Scientist: The target is an SMc04008-like domain-containing protein from Alphaproteobacteria: MTPEIDDKTAAAAFRRLIKHLQHRTDAQNVDLMGLAGFCRNCLGDWVSEASSGTLDREAARHAVYGMPYAEFKARYQQPATAEQLARMDASVAKNRHREELLDEALDESFPASDPPSMTEPGSKD

The starting nanobody, numbered sequentially along its chain, is: EVQLVESGGGLVRAGGSLRLSCAASLRTSGILLGGMGWFRQDPGKEREFVAAISWFTGFKSYPDSVKGRFTISKDNARNAVYLQMNNLKPEDTAVYYCAVDGDFDSYDEDFDYWGQGTQVTVSS

Here is the predicted structure of the unmutated complex.
């Protein structure tokens, strides 16, 4: 059984994570995406979602970057290379493949009982 | 380089509905976009945020002025977004612009690429 991390500990660890990413201005979002399938903008989206929208997209990004996102892009973001983009595409494809397999398993569990759905595929949050 | 084509604008009476479409034509980059959104502008006013969808997470954002009336959606295969606008009001009259956040291109703006705009007019 994996030990549970309580909310206070998780919050402190998350604040440490974003400070680390704020320091690592050399780490491009395209490389984070290529490695792990998420980047600083994904963290911003997750922060905004967890706040139930009280932090909008820009405010959540500002919190993750430690500055307005446009400023971070202007100061630190570099143009992506074809190799970086290819790695990112492959990584993102792994995200969608796992989501498709989960959706198929759920469909097999609920035969012939489909409510109308307005939810986009892959939206799990 | 990204080119954006909006469509679906027009004239509609108050209370009516319109659906805007925006397709991104990507010549060198695939679906590497951080997100797509819609903005609107009346002449002489500041550009106003209307809706955005984060491409990889699917997270949707709206200001209070349209929340519950407008819905953004995406089509990954076509690199396209749609804006369903319901219960339209005269104050929704504006030129609507599609925009793309090219997270991985080196630019100074939150949204790096913009369409030409499509006019939406809501008559009372």
């Amino acid at each position: 059984m994996t030990p549970e991390i309580d909310d206070k500990t998780a919050a402190a660890a998350f604040r440490r994570l974003i400070k680390h990413l704020q320091h690592r201005t050399d780490a491009q979002n395209v490389d984070l995406m290529g490695l792990a399938g998420f980047c600083r903008n994904c963290l911003g989206d997750w922060v905004s979602e967890a706040s139930s929208g009280t932090l909008d997209r820009e405010a959540a990004r500002h919190a993750v970057y430690g500055m307005p996102y446009a400023e971070f892009k202007a100061r630190y973001q570099q143009p992506a290379t074809a190799e970086q983009l290819a790695r990112m595409d492959a990584s993102v494809a792994k995200n969608r493949h796992r989501e498709e397999l989960l959706d198929e398993a759920l469909d097999e569990s609920f035969p012939a009982s489909d409510p109308p759905s307005m939810t986009e595929p892959g939206s799990k949050d | 380089e990204v080119q954006l084509v909006e469509s679906g604008g027009g004239l509609v009476r108050a209370g009516g509905s319109l659906r805007l479409s925006c397709a991104a034509s990507l010549r060198t980059s695939g679906i590497l976009l951080g997100g797509m959104g819609w903005f609107r502008q009346d002449p002489g006013k500041e550009r106003e945020f209307v809706a955005a969808i984060s491409w990889f997470t699917g997270f949707k954002s709206y200001p209070d002025s349209v929340k519950g009336r407008f819905t953004i959606s995406k089509d990954n295969a076509r690199n396209a977004v749609y804006l369903q606008m319901n219960n339209l009001k005269p104050e929704d009259t504006a030129v609507y612009y599609c925009a793309v956040d090219g997270d991985f291109d080196s630019y100074d703006e939150d949204f790096d690429y913009w369409g030409q705009g499509t006019q939406v007019t809501v008559s009372s």

Colleague: Every structure and outcome here comes from computer prediction, with nothing measured in a lab.

Scientist: Is Y107G/D110V a gain or a loss for binding? In CDR3, Tyr107 and Asp110 only graze the target's Lys73.

Colleague: A large predicted gain, so it becomes the current lead. The pose shifts, and Val110 packs against target Tyr69 while its backbone hydrogen-bonds to Lys73. Valine plausibly suits that aromatic surface, though either substitution could be responsible.

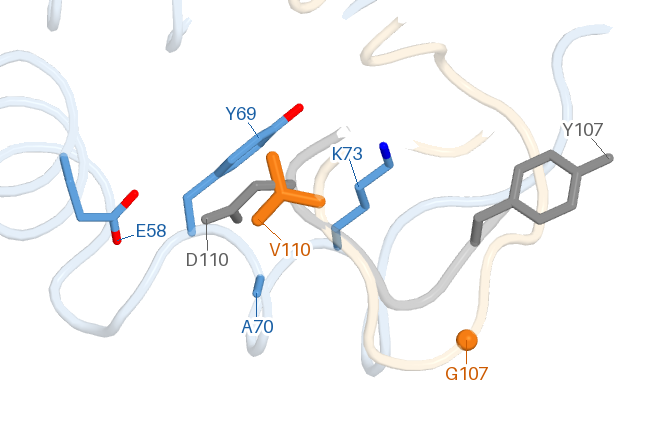
D110V and Y107G near target Tyr69 and Lys73, with old side chains gray, new ones orange and target residues blue. Each close-up shows one of several predicted models, with close polar atoms joined by dashes; the text counts only contacts that most of the models share.

Scientist: Would S29M/T57L beat the current lead? CDR1's Ser29 brushes target Met88 and Asp89; CDR2's Thr57 packs against Cys42 and hydrogen-bonds to Asp45.

Colleague: Probably not; it falls far short, with no reliable pose predicted. Leucine lacks threonine's hydroxyl for Asp45, though methionine may contribute too.

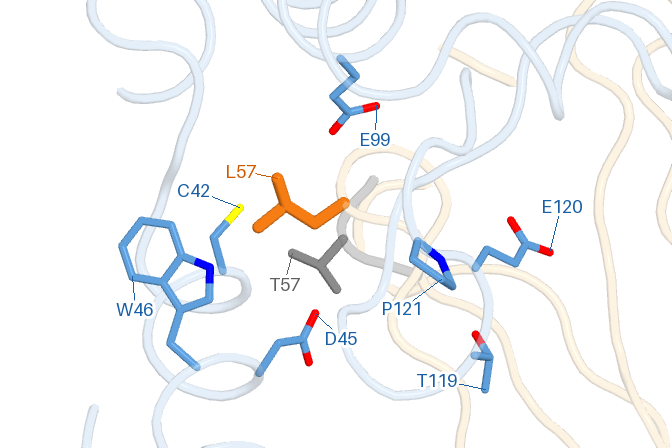
T57L with target Cys42, Asp45 and Trp46.

Scientist: Does G35L/S54F compromise recognition? CDR1's Gly35 has no stable contact, and CDR2's Ser54 hydrogen-bonds to target Asp45.

Colleague: Yes, predicted recognition suffers badly, and no dependable pose emerges. Phenylalanine cannot supply that hydrogen bond, and either bulky replacement might crowd its site.

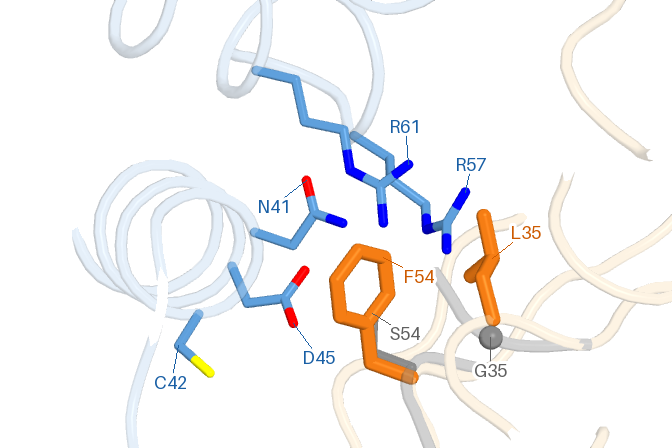
S54F and G35L overlaid on the earlier pose, near target Asp45 and Arg57.

Scientist: Is G102P a gain or a loss? Gly102's backbone, in CDR3, hydrogen-bonds to target Lys73.

Colleague: Seemingly a large loss, leaving no trustworthy modelled pose. Proline restricts the backbone and removes its amide hydrogen, probably disrupting the loop's fit.

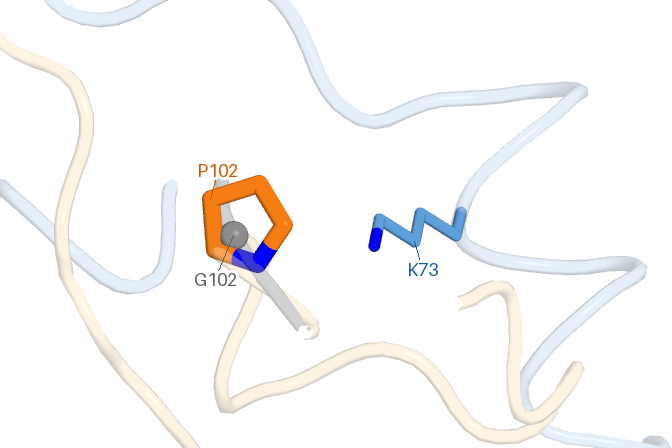
G102P overlaid on the earlier pose, beside target Lys73.

Scientist: Would L33F/S61T/F104L/D112E outperform the current lead? Leu33 rests on target Met33 and Met88, and Ser61 on Arg57. Phe104 has no consistent contact, while Asp112 forms a salt bridge with Lys73.

Colleague: Probably not; it is predicted to be much worse, without a credible pose. Phenylalanine might overfill the methionine patch, but no substitution can be singled out.

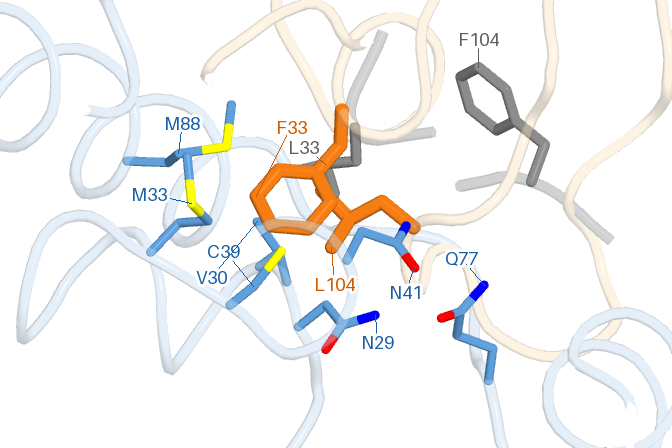
F104L and L33F overlaid on the earlier pose, near target Val30, Met33 and Met88.

Scientist: Does D103N/V110T compromise recognition? Asp103 skims target Gln77; Val110 contacts Tyr69 and Lys73.

Colleague: No, predicted recognition improves, making this the current lead. In a shifted pose, Asn103 hydrogen-bonds to target Asn41 and Tyr69, and through its backbone to Gln77, while Thr110 makes only light contacts. An amide both donates and accepts hydrogen bonds, which may suit this polar patch, though the substitutions aren't separated.

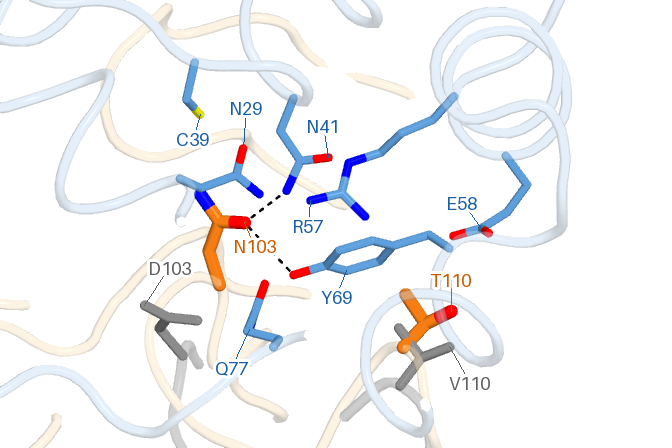
D103N and V110T with target Asn41, Tyr69 and Gln77.

Scientist: Is F59Y/G107A a gain or a loss? CDR2's Phe59 lies against target Asp45, Ser48 and Glu49, and Gly107 shares a backbone hydrogen bond with Ala74.

Colleague: Seemingly a loss for predicted binding. Tyr59 adds a hydrogen bond to Ser48, but Ala107 loses Ala74, and Asn103 leaves target Asn41 as the pose moves. Perhaps the loop needs glycine's flexibility, though tyrosine could also be responsible.

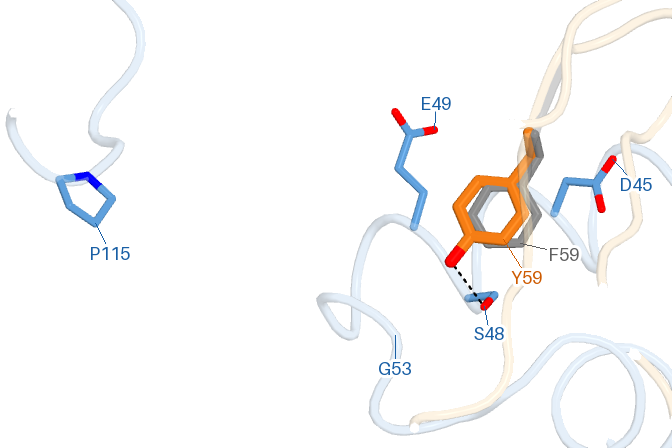
F59Y with target Asp45, Ser48 and Glu49.

Scientist: If built, would S54N/D101Y beat the current lead? Ser54 bonds to target Asp45, and CDR3's Asp101 forms salt bridges with Arg57, Arg61 and Lys73.

Colleague: Probably not; the prediction is far poorer and gives no reliable pose. Tyrosine removes the charge facing that basic cluster, a likely cost, and asparagine may fit poorly too.

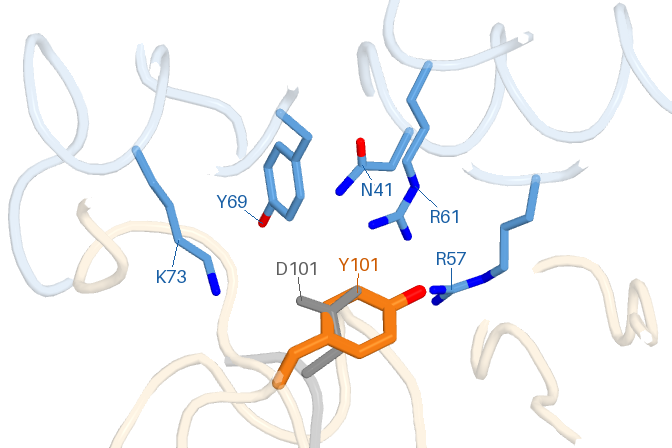
D101Y overlaid on the earlier pose, near target Arg57, Arg61 and Lys73.

Scientist: Does D101E/N103D/D105G/D112E compromise recognition? Asp101 pairs with that cluster and Asp112 with target Lys73. Asn103 bonds to Asn41, Tyr69 and Gln77, and Asp105's backbone to Gln77.

Colleague: No, predicted recognition is about unchanged, so the current lead stays. Glu101 keeps the arginines but approaches the target's like-charged Glu58, and Glu112 keeps Lys73. Asp103 bonds to Asn29 and Tyr69, while Gly105 loses Gln77. Gains and losses may cancel.

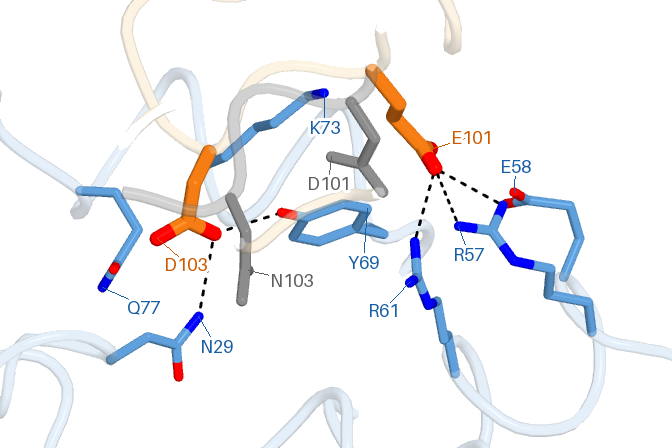
N103D and D101E with target Asn29, Arg57, Arg61 and Tyr69.

Scientist: Is D101E alone a gain or a loss? Asp101 still bridges to target Arg57, Arg61 and Lys73.

Colleague: A predicted gain, and it becomes the current lead. The pose adjusts, and Glu101 holds the arginines but releases Lys73. Its longer reach may improve the geometry, though the contacts alone don't explain the gain. The previous variant's other substitutions may have masked it.

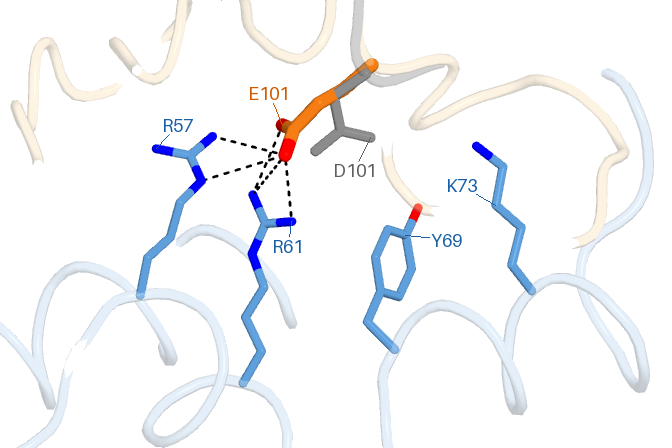
D101E with target Arg57, Arg61 and Lys73.

Scientist: Would S29A/A52R do better? Ser29 now hydrogen-bonds to target Asp89, and CDR2's Ala52 sits against Arg57.

Colleague: Probably not; it is predicted to fall far behind, with no dependable pose. Arginine would put bulk and positive charge against another arginine, while alanine gives up the hydroxyl. Either could hurt.

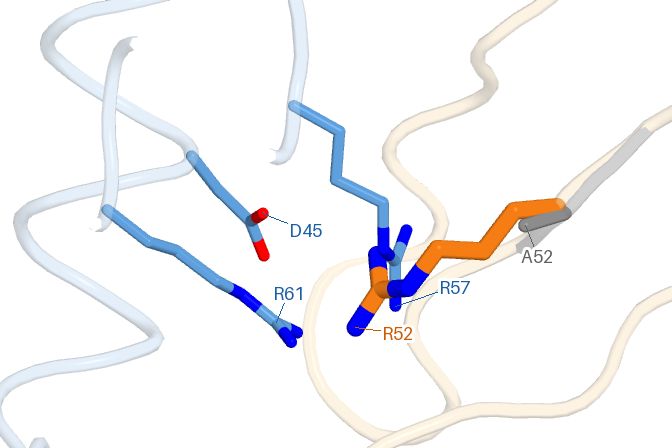
A52R overlaid on the earlier pose, near target Asp45, Arg57 and Arg61.

Scientist: Does S29F, replacing that same partner of target Asp89, compromise recognition?

Colleague: Yes, predicted recognition weakens. Phe29 merely brushes target Leu85, apparently giving up a hydrogen bond for little packing in return.

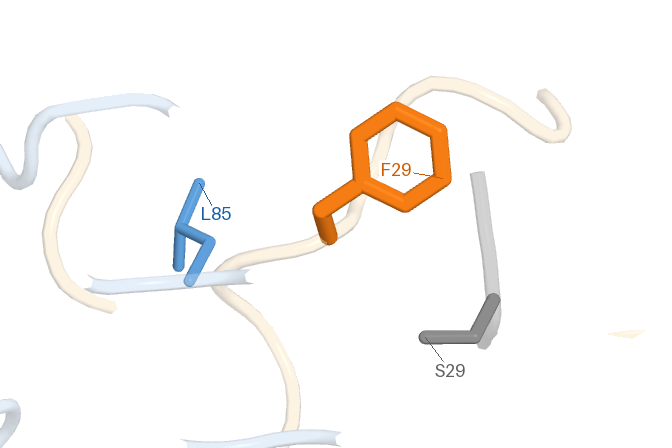
S29F near target Leu85, with the old binder overlaid on the new pose.

Scientist: Is N103D/D105E/T110I/D112G a gain or a loss? Asn103 bonds to target Asn41, Tyr69 and Gln77, and Asp105's backbone to Gln77. Thr110 lightly touches the Tyr69 area, and Asp112 pairs with Lys73.

Colleague: Seemingly a loss in predicted binding. Asp103 and Glu105 keep those partners, and Ile110 packs against Tyr69 and Ala70. But Gly112 cannot form the salt bridge, and backbone bonds from Gly102 and Gly107 disappear. Those losses may outweigh the packing.

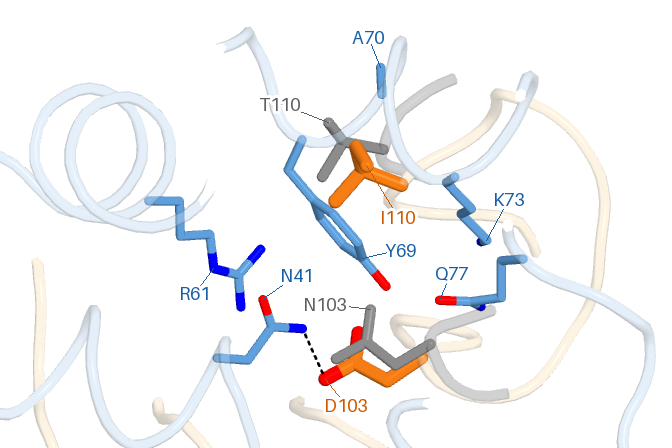
N103D and T110I with target Asn41, Tyr69, Ala70 and Gln77.

Scientist: Would S61T/F104S beat the current lead? Ser61 touches target Arg57, while Phe104 now nestles against Asn29, Val30, Met33 and Met88.

Colleague: Probably not; it is expected to bind less well. Thr61 retains Arg57, but Ser104 has no lasting contact, and neighboring CDR3 contacts vanish as the pose shifts. Losing the ring's hydrophobic packing seems the likelier cause, though it isn't isolated.

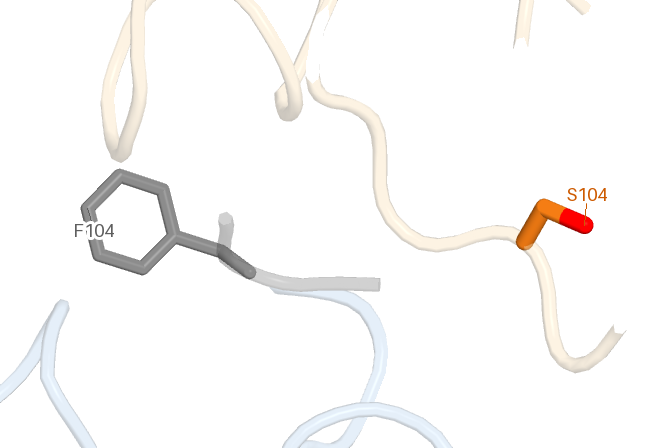
F104S, with the old binder overlaid on the new pose and no target residue close enough to draw.

Scientist: Does F56L/D105G/S106P/T110V compromise recognition? CDR2's Phe56 packs against target Met33, Met88 and Val92. Asp105's backbone bonds to Gln77, Ser106 rests on Pro79, and Thr110 skims the Tyr69 area.

Colleague: No, predicted recognition improves, so this becomes the current lead. Leu56 fits against target Met33, Cys42 and Val92, and Val110 regains Tyr69 packing and the backbone bond to Lys73. Gly105 and Pro106 make only glancing contact. The shifted pose brings the binder's Leu32 and Leu33 onto the hydrophobic patch. Better nonpolar packing may explain the gain, but the credit can't be divided.

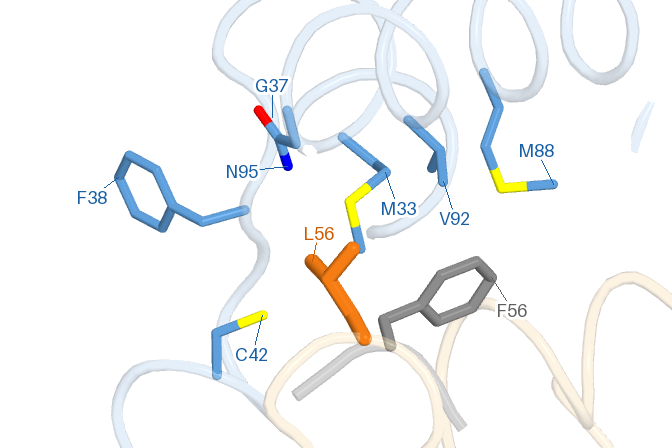
F56L with target Met33, Cys42, Met88 and Val92.

Scientist: Which design comes out best overall?

Colleague: That last variant, predicted to bind far better than the start. It carries F56L/D101E/D103N/D105G/S106P/Y107G/D110V: EVQLVESGGGLVRAGGSLRLSCAASLRTSGILLGGMGWFRQDPGKEREFVAAISWLTGFKSYPDSVKGRFTISKDNARNAVYLQMNNLKPEDTAVYYCAVEGNFGPGDEVFDYWGQGTQVTVSS

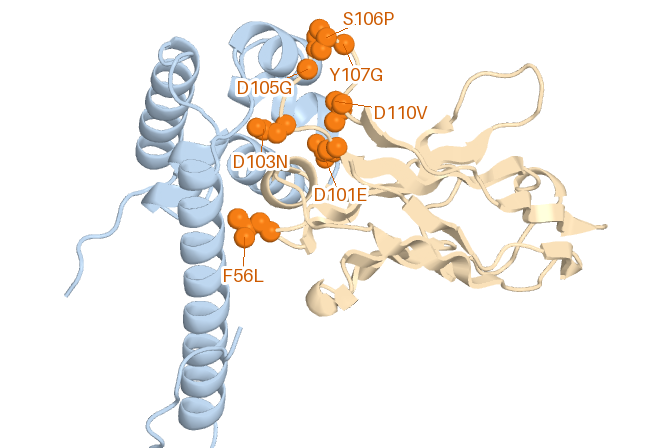
The final complex, with the target pale blue, the binder pale orange and side chains that differ from the start as orange spheres.

Scientist: What does this target want from a binder?

Colleague: The predictions favor an acid at binder position 101, preferably glutamate, facing target Arg57 and Arg61, and another at 112 for Lys73. They favor small hydroxyl side chains at 54 and 57 for target Asp45, serine at 29, and asparagine at 103 near Gln77.

Leucines at binder positions 32, 33 and 56 cover the target's hydrophobic patch around Met33 and Met88. Phe59 lies by target Ser48, Phe104 ends up against Gln77 through Pro79, and Val110 packs on Tyr69, although threonine also appears in an improved variant.

The predictions argue against proline at 102 and phenylalanine at 29. Less certainly, since these substitutions come in groups, they discourage bulk at 35 and 54, positive charge at 52, replacing Gly107, and removing the acids or hydroxyls that meet the target's charged residues.